A computed minibinder for the bacillithiol-system protein YtxJ, followed variant by variant

The target is YtxJ, a bacillithiol-system redox-active protein from the bacterium Croceimicrobium; the sequence used here may be one domain of it. Bacillithiol is a small thiol that some bacteria use much as other cells use glutathione.

The target sequence is: MNIRTLTDPAQFEEIDQVSEQEFAIIFKHSTRCVISAMAWNRLQRDWDEHLSDLPVYFLDLIKYRTTSDAVSRHYGVDHESPQLILLKEGRVQYQTSHNGINVKDIKELVNG

The binder is a minibinder of 72 residues, and the parent at the outset is this sequence: GRRVPMAHREYKGLLYVLVKDEDGNWMKLAAYPADAGEAGLDFARARIARMYGADVEDDDEEDEEVEEALRQ

Predicted starting complex, target first:
Amino acid sequence: MNIRTLTDPAQFEEIDQVSEQEFAIIFKHSTRCVISAMAWNRLQRDWDEHLSDLPVYFLDLIKYRTTSDAVSRHYGVDHESPQLILLKEGRVQYQTSHNGINVKDIKELVNG
Amino acid sequence: GRRVPMAHREYKGLLYVLVKDEDGNWMKLAAYPADAGEAGLDFARARIARMYGADVEDDDEEDEEVEEALRQ
Repeated sequence: MNIRTLTDPAQFEEIDQVSEQEFAIIFKHSTRCVISAMAWNRLQRDWDEHLSDLPVYFLDLIKYRTTSDAVSRHYGVDHESPQLILLKEGRVQYQTSHNGINVKDIKELVNG
Repeated sequence: GRRVPMAHREYKGLLYVLVKDEDGNWMKLAAYPADAGEAGLDFARARIARMYGADVEDDDEEDEEVEEALRQ
């Protein structure tokens, strides 16, 4: 899994640029939430070799609350915890949360 | 087989898809681009069928409970 950290809104320009050629993912994680940890573990466990280069921006939403709020404003998507946002060309292509976070659906969206 | 109610609404520029759980409560499942149209809904239906092992029943009727779920 190609994991990067998201800690600062200044990174949105980089994320948008990365998402021009391929997809990019923002994953909002709560360190205080078992459901969030389970979703993150499921993503890593099931991550497919065909997705290995897709950048996943991990955001600790407890530690970086301002950045988490900025994600919602910049991308026009209400906050969820945990939350997965799939981006292409700087725009939301798919958003899901909680138990809806799984690798199979990501594969279908990226490869379809 | 079982049938799972699905609803969809455009909300804040995205196409939200909701499912009705076993307790009768609507939950947000995913959001897609507002212009995803039927292709986005077909993807959502296939995903729901897979997750629940069930047929999907579109519930396009007005429903205040769906609107309340969107705002949560």

None of what follows has been tested at the bench: the structures and the effects of the mutations are all model predictions.

The site on the target has three parts. One is an exposed strand, Val92 to Ser97. Beside it lies a loop region containing Gly76, Val77, Asp78 and Glu80. On the other side is a helix that presents Lys104, Asp105, Glu108 and Leu109. The binder meets the strand with its own third strand, where the backbones of binder Ala31 and target Gln95 hydrogen-bond, as do the backbone of binder Leu29 and target Thr96. Binder Tyr32 rests on target Tyr94, and binder Pro33 on target Gln93. Near the target's loop, binder Lys12 and Lys28 form salt bridges with Asp78 and Glu80, while binder Leu14 sits against Val77 and Val92. The binder's first helix faces the target's helix through Phe43, Arg47 and Arg50.

The first variant carries two mutations on that binder helix, Arg47 to Phe and Arg50 to Asp. Binding-wise, it is predicted to be severely impaired, so the parent is unchanged. In the parent, Arg47 forms a salt bridge with target Asp105 and hydrogen bonds with Tyr94 and the backbone of Gly100, and Arg50 forms salt bridges with Asp105 and Glu108, although it also sits near the like-charged Lys104. The model does not place either new side chain reliably. A likely reason is charge: two positive groups facing an acidic patch are gone, and one is now negative. The pair cannot be separated.

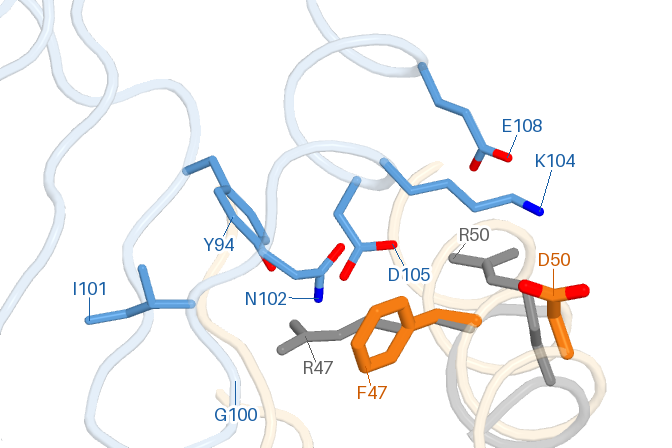
Arg47 to Phe and Arg50 to Asp laid onto the earlier design's pose, with the old side chains in gray, the new ones in orange and target residues, including Tyr94, Asp105 and Glu108, in blue. Each close-up shows one of several predicted models, with close polar atoms joined by dashes; the text follows the consensus of the predictions, so the two can differ.

Next comes Lys12 to Asn, in a binder loop beside the target's Asp78. The mutation is predicted to leave the binder a weaker binder, and the parent stays. Lys12 packs against Asp78 and pairs with its charge; Asn12 only just reaches Gly76. A new salt bridge between binder Asp35 and target Arg91 appears elsewhere, evidently without making up the difference. Asn is shorter and neutral, so it probably cannot replace the attraction Lys offers to an acidic residue.

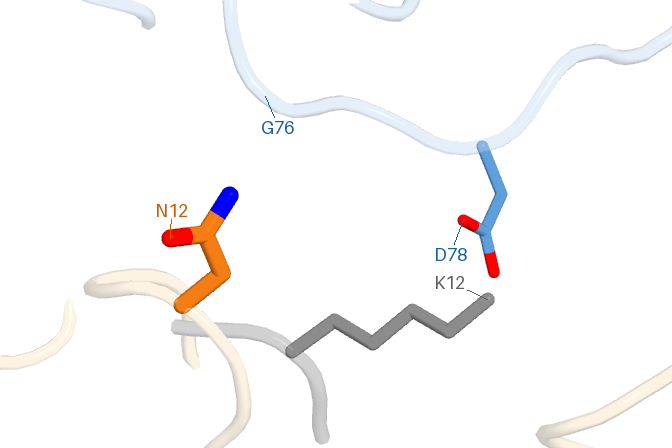
Close-up of Lys12 to Asn, with target residues Gly76 and Asp78.

Tyr16 to Phe removes a single hydroxyl from the binder's second strand. One would expect this variant, compared with the parent, to bind the target much more weakly, and it is not carried forward. Tyr16 makes only marginal contact with target Val77, Asp78 and Gln95, and the position of Phe16 is uncertain. So slight a set of contacts does not explain so large a predicted loss.

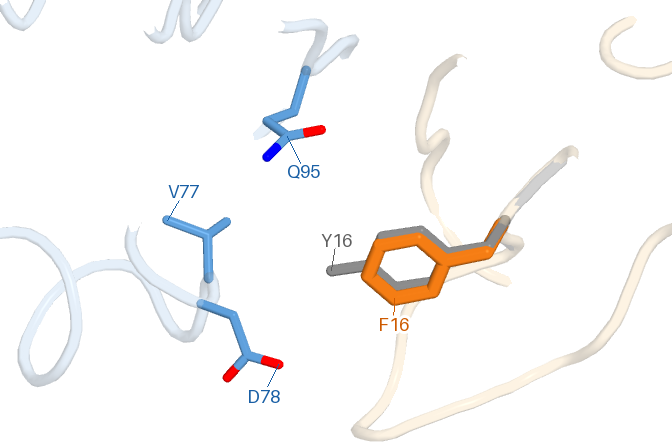
Close-up of Tyr16 to Phe, with target residues Val77, Asp78 and Gln95.

The following variant combines Lys12 to Asn with Phe43 to Arg. Binding-wise, it is predicted to be impaired, and the parent is retained. Phe43, on the first helix, packs against target Asp105, Glu108 and Leu109, and Lys12 holds Asp78; neither replacement is positioned with confidence. Lys12 to Asn is already predicted to weaken binding by itself, so the share owed to Phe43 remains open. Arg might have been attracted to the two acidic residues, but it gives up an aromatic surface that suits Leu109.

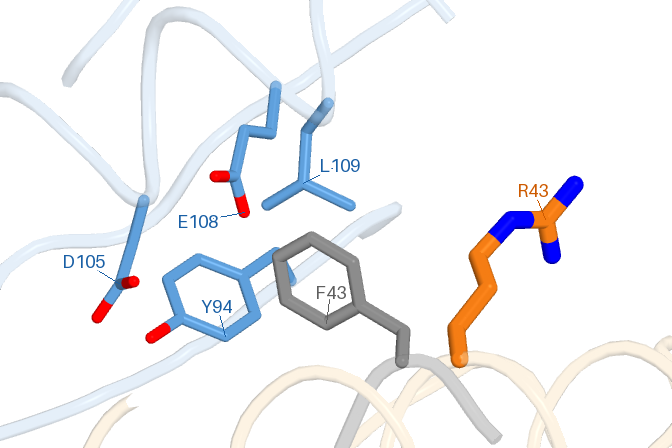
Close-up of Phe43 to Arg, with target residues Tyr94, Asp105, Glu108 and Leu109.

Lys12 to Tyr is then paired with Ala31 to Ile. Together they are predicted to leave the binder a much weaker binder, and the parent stands. Lys12 is the partner of target Asp78, and Ala31 lies in the strand whose backbone bonds to that of target Gln95. No dependable contacts are modelled for either new residue. Tyr lacks the positive charge that Asp78 attracts, and Ile is bulkier than Ala where two strands meet; either could contribute, and the data do not say which does.

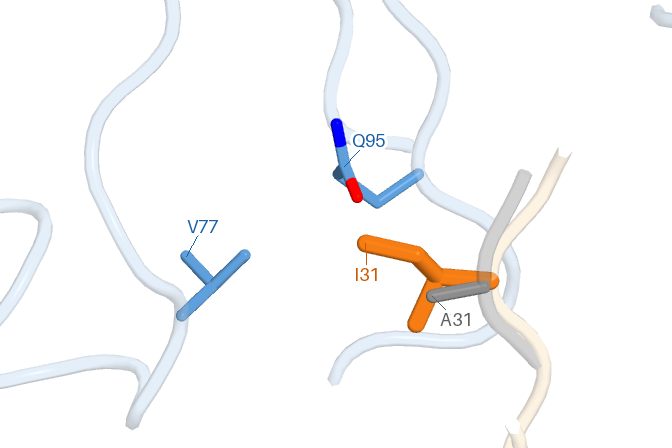
Ala31 to Ile laid onto the earlier design's pose, with target residues Val77 and Gln95.

Pro33 to Ala and Ala39 to Arg come together in the next variant. One would expect it, compared with the parent, to bind the target more tightly, and it becomes the new parent. Pro33 only packs on target Gln93; Ala33 keeps that packing and adds a backbone-to-backbone hydrogen bond with the same residue. Ala39 has no steady contact, whereas the side chain of Arg39 packs on target Gly112 and hydrogen-bonds to its backbone. Binder Tyr32 also gains contact with Leu109, while Phe43 loses its contact with Asp105. Losing proline's rigid ring may help position 33 pair with the strand, but the two mutations are not tested apart, so the credit is shared.

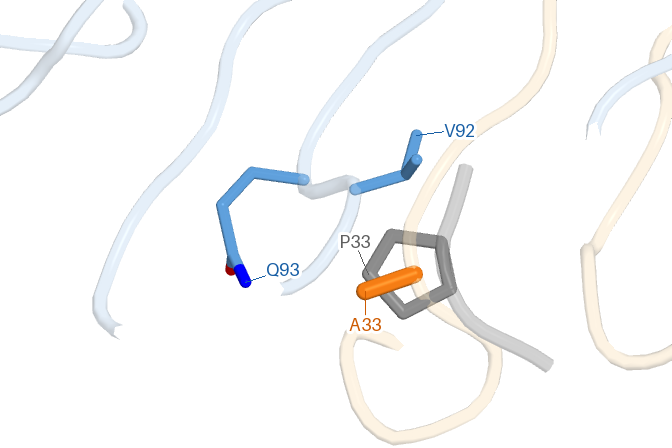
Close-up of Pro33 to Ala, with target residues Val92 and Gln93.

On this new parent, Leu29 to Trp changes a residue in the binder's third strand. Binding-wise, the variant is predicted to be impaired, and the parent does not change. Leu29 hydrogen-bonds to target Thr96 through its backbone; with Trp29 that bond is gone and only a marginal approach to Thr96 remains. Binder Tyr32 also loses Leu109, and Arg47 loses its hydrogen bonds to Tyr94 and Thr96. The much larger side chain probably disturbs how the strand sits.

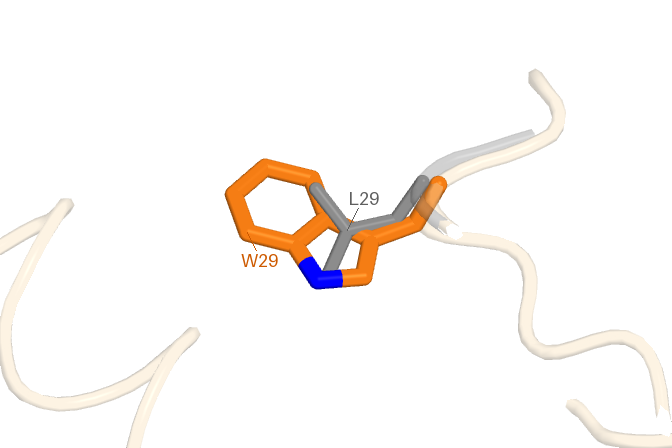
Close-up of Leu29 to Trp, where no target residue is close enough to be drawn.

Ala33 to Gln returns to the position opposite target Gln93. The mutation is predicted to leave the binder a weaker binder, and Ala33 stays in the parent. Gln33 keeps the backbone bond and the packing, and its side chain adds a hydrogen bond to Gln93. Binder Ala31 gains packing on Gln95, while Tyr32 loses Leu109. On contacts alone this looks at least as good as the parent, so the contacts do not account for the result.

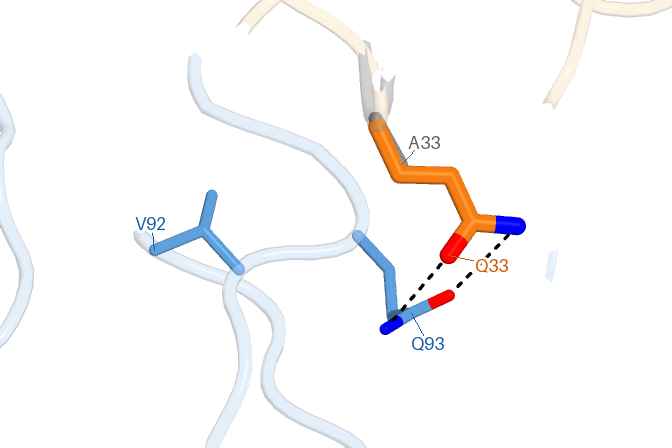
Close-up of Ala33 to Gln, with target residues Val92 and Gln93.

Tyr11 to Trp and Leu14 to Phe enlarge two side chains near the target's loop. One would expect this variant, compared with the parent, to bind the target far more weakly, and it is set aside. Tyr11 only grazes target Asp78, but Leu14 packs on Val77 and Val92. Neither replacement has a trustworthy position in the model. The added bulk may not fit beside the two valines, though the pair leaves it unclear which mutation matters more.

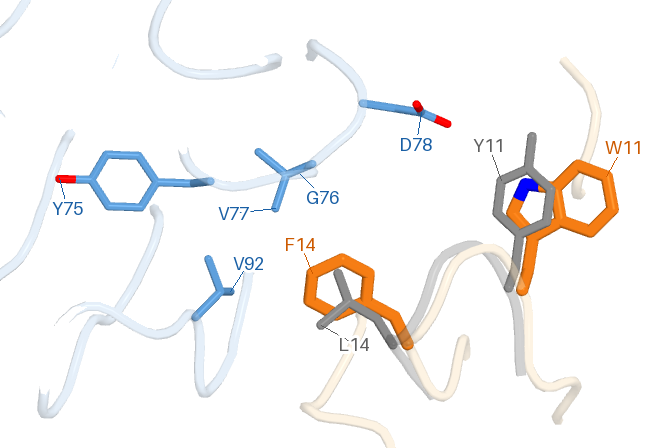
Close-up of Leu14 to Phe and Tyr11 to Trp, with target residues including Val77, Asp78 and Val92.

Arg47 to Gln alters the helix residue that faces target Asp105. Binding-wise, the variant is predicted to be improved, and it becomes the parent, alongside Ala33 and Arg39. Arg47 has the longer list of contacts: a salt bridge with Asp105, and hydrogen bonds to Tyr94, Thr96 and the backbone of Gly100. Gln47 keeps only a hydrogen bond to Asp105 and packing against it. Elsewhere, binder Lys12 regains packing on Asp78 and Tyr32 loses Leu109. Fewer contacts with a better prediction is not something the contacts explain; it is a reminder that counting them is a poor guide.

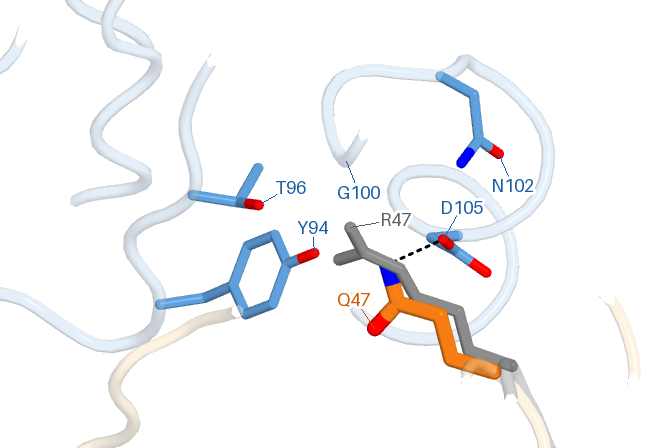
Close-up of Arg47 to Gln, with target residues including Tyr94, Thr96, Gly100 and Asp105.

Leu14 to Val trims the residue that sits between target Val77 and Val92. The mutation is predicted to leave the binder a much weaker binder, so Leu14 is kept. Val14 has no reliable placement. Both side chains are hydrophobic, which makes size the likely issue: Val is shorter and may fill the space beside the two target valines less well.

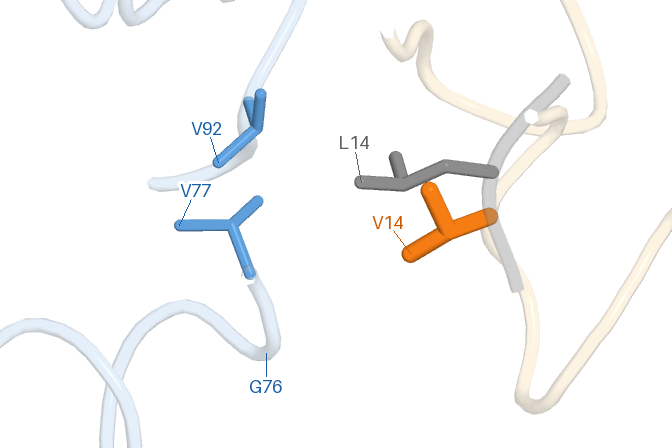
Close-up of Leu14 to Val, with target residues Gly76, Val77 and Val92.

Tyr32 to Phe removes a hydroxyl from the third-strand residue that lies on target Tyr94. One would expect this variant, compared with the parent, to bind the target more tightly, and Phe32 joins the parent. The packing on Tyr94 is kept, and binder Gln47 gains a hydrogen bond to the same tyrosine. The lost hydroxyl has no recorded hydrogen bond to the target, so a plausible reading is that a purely hydrophobic ring suits this contact better.

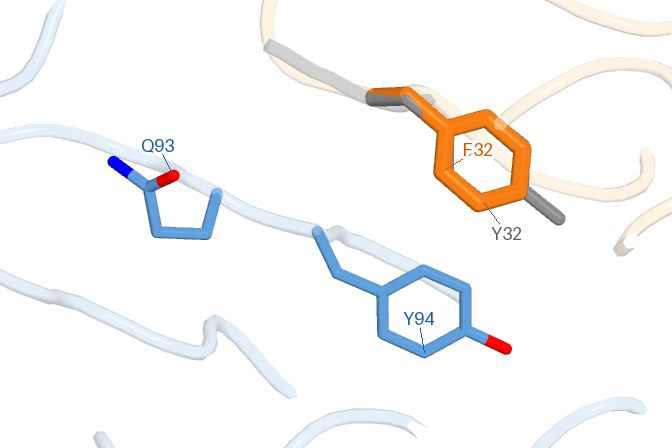
Close-up of Tyr32 to Phe, with target residues Gln93 and Tyr94.

Leu29 to Asp revisits the strand position next to target Thr96. Binding-wise, the variant is predicted to be severely impaired, and Leu29 remains. The backbone hydrogen bond to Thr96 survives, and binder Ala31 even gains packing on Gln95. The backbone bond is therefore not enough to preserve predicted binding. The likely culprit is the swap of a hydrophobic side chain for a charged one.

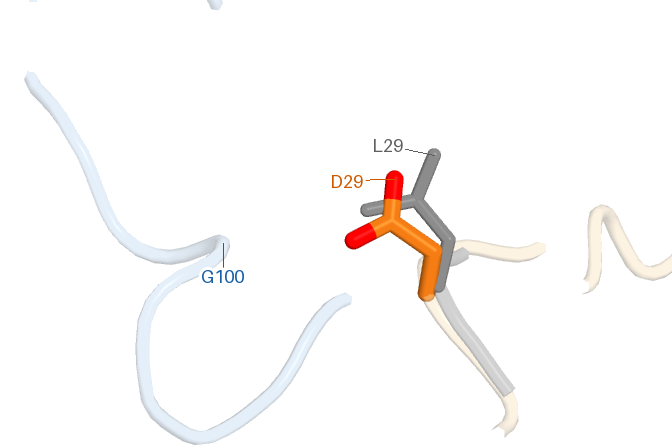
Close-up of Leu29 to Asp, with target residue Gly100.

Phe32 to Leu asks whether the contact with target Tyr94 needs a ring. The mutation is predicted to leave the binder an about equally good binder, and the parent keeps Phe32. Leu32 still packs on Tyr94, and binder Gln47 gains a side-chain hydrogen bond to the backbone of Gly100. Both residues are hydrophobic and of useful size, which may be what matters here.

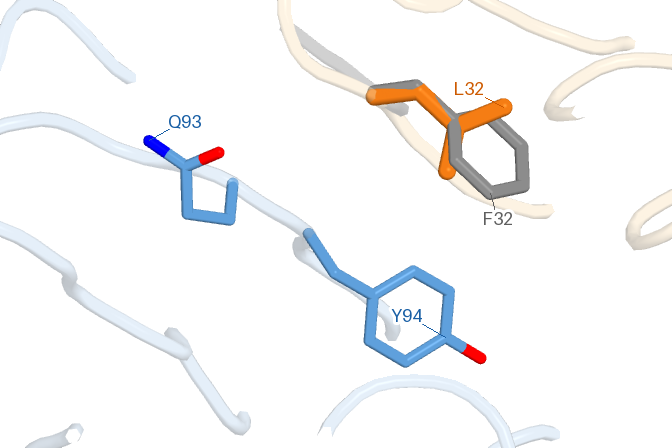
Close-up of Phe32 to Leu, with target residues Gln93 and Tyr94.

Lys12 to Trp and Phe32 to His are tried together. One would expect this variant, compared with the parent, to bind the target far more weakly, and neither mutation is kept. Trp12 gives up the salt bridge with Asp78 and makes only glancing contact with it and Gly76. His32 still packs on Tyr94. The lost charge pairing is the clearest change, although the more polar ring at position 32 may also count against the variant.

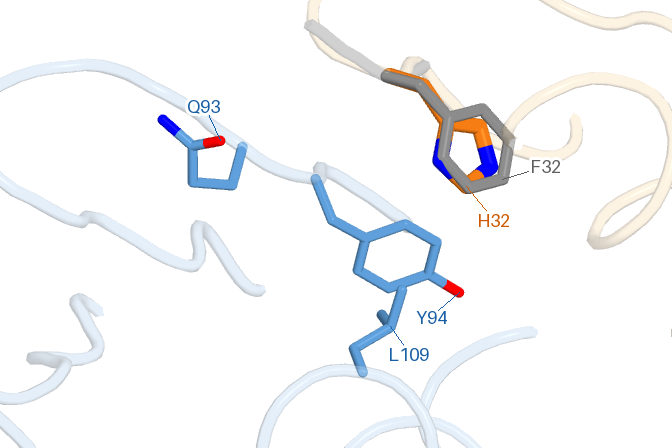
Close-up of Phe32 to His, with target residues Gln93, Tyr94 and Leu109.

Lys12 to Val and Ala33 to Asp form the next pair. Binding-wise, the variant is predicted to be severely impaired, and the parent holds. Lys12 has its salt bridge with target Asp78, and Ala33 its backbone bond and packing with Gln93; the model gives no firm contacts for either replacement. Val cannot pair with Asp78, and Asp brings a charge to a spot where a small neutral residue sits, but their effects cannot be told apart.

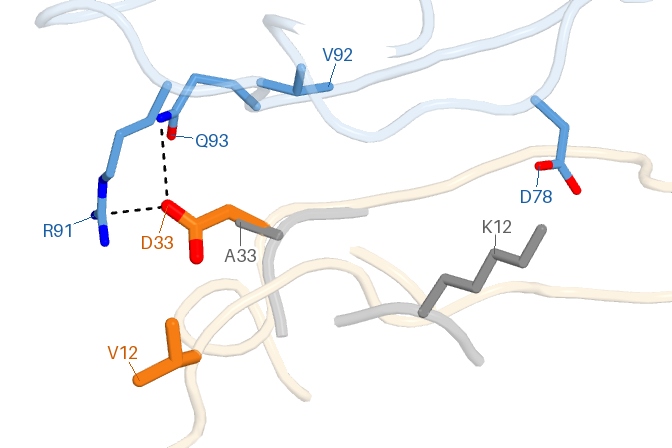
Close-up of Ala33 to Asp and Lys12 to Val, with target residues Asp78, Arg91, Val92 and Gln93.

Phe43 to Arg and Gln47 to Arg put two positive charges on the binder's first helix. Together they are predicted to leave the binder a much weaker binder, and the parent is unchanged. Phe43 packs on target Tyr94, Asp105, Glu108 and Leu109; Arg43 keeps only Leu109. Arg47 recovers the salt bridge with Asp105 and hydrogen bonds to Tyr94, Thr96 and the backbone of Gly100, yet binder Met51 loses its packing on Asn99. The shrunken hydrophobic contact at position 43 is a likely contributor, though not an isolated one.

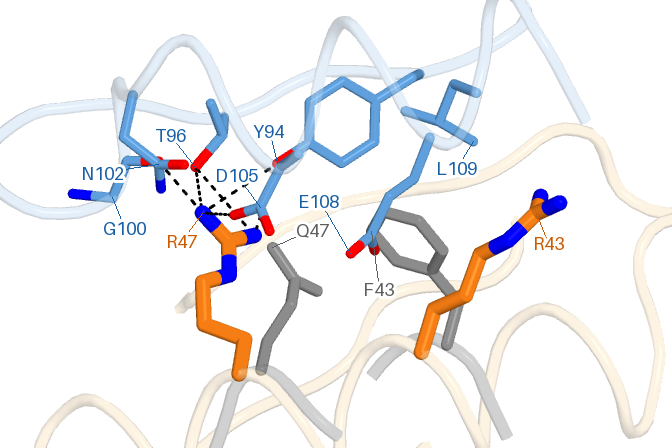
Close-up of Gln47 to Arg and Phe43 to Arg, with target residues including Tyr94, Asp105, Glu108 and Leu109.

The best design is therefore the parent that carries Tyr32 to Phe, Pro33 to Ala, Ala39 to Arg and Arg47 to Gln. It is predicted to bind far better than the starting sequence, and its modelled interface is confident. The final sequence is: GRRVPMAHREYKGLLYVLVKDEDGNWMKLAAFAADAGERGLDFARAQIARMYGADVEDDDEEDEEVEEALRQ

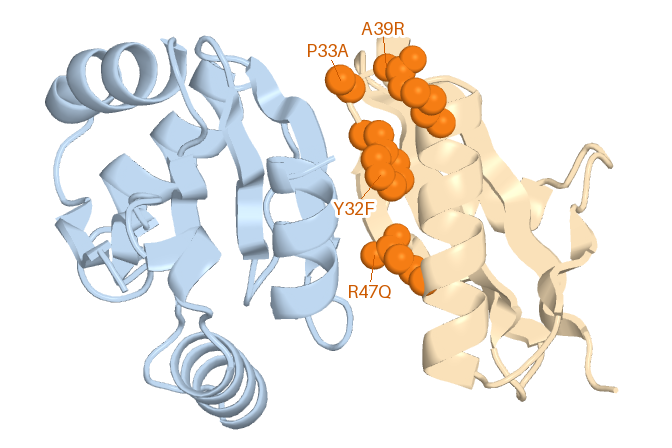
The whole final complex, with the target in pale blue, the binder in pale orange and the side chains that differ from the start as orange spheres.

What does this target want from a binder? Beside its loop, the predictions favor a positive charge at binder position 12, facing Asp78. Asn is worse there by itself, and Tyr, Trp and Val all appear in weaker variants, though always with a second mutation. Lys28, opposite Glu80, follows the same logic but is never varied. Position 14 favors Leu against Val77 and Val92: Val is much worse, and Phe fails in company with Trp11. Tyr16 is also best left alone, for reasons the contacts do not reveal.

Along the target's strand, position 29 favors Leu over both bulky Trp and charged Asp. Position 31 holds a small Ala, with Ile tested only in a pair. Position 32 calls for a hydrophobic side chain on Tyr94, with Phe and Leu about equal and Phe preferred to Tyr. Position 33 favors small Ala over Gln, and probably over Asp; its advantage over Pro is tied up with Arg39.

Facing the target's helix, an aromatic residue at position 43 looks valuable, since both variants with Arg there are weaker, but each carries another mutation. Position 47 favors neutral, polar Gln over Arg, despite the acidic Asp105 nearby. Arg50 is worth keeping for its salt bridge with Asp105, although its only replacement, Asp, is tested alongside another change. In short, the predictions favor matching the acidic loop with positive charge, keeping the strand contacts compact and hydrophobic, and avoiding negative charge or excess bulk there. They also warn against judging a mutation by the number of contacts it adds.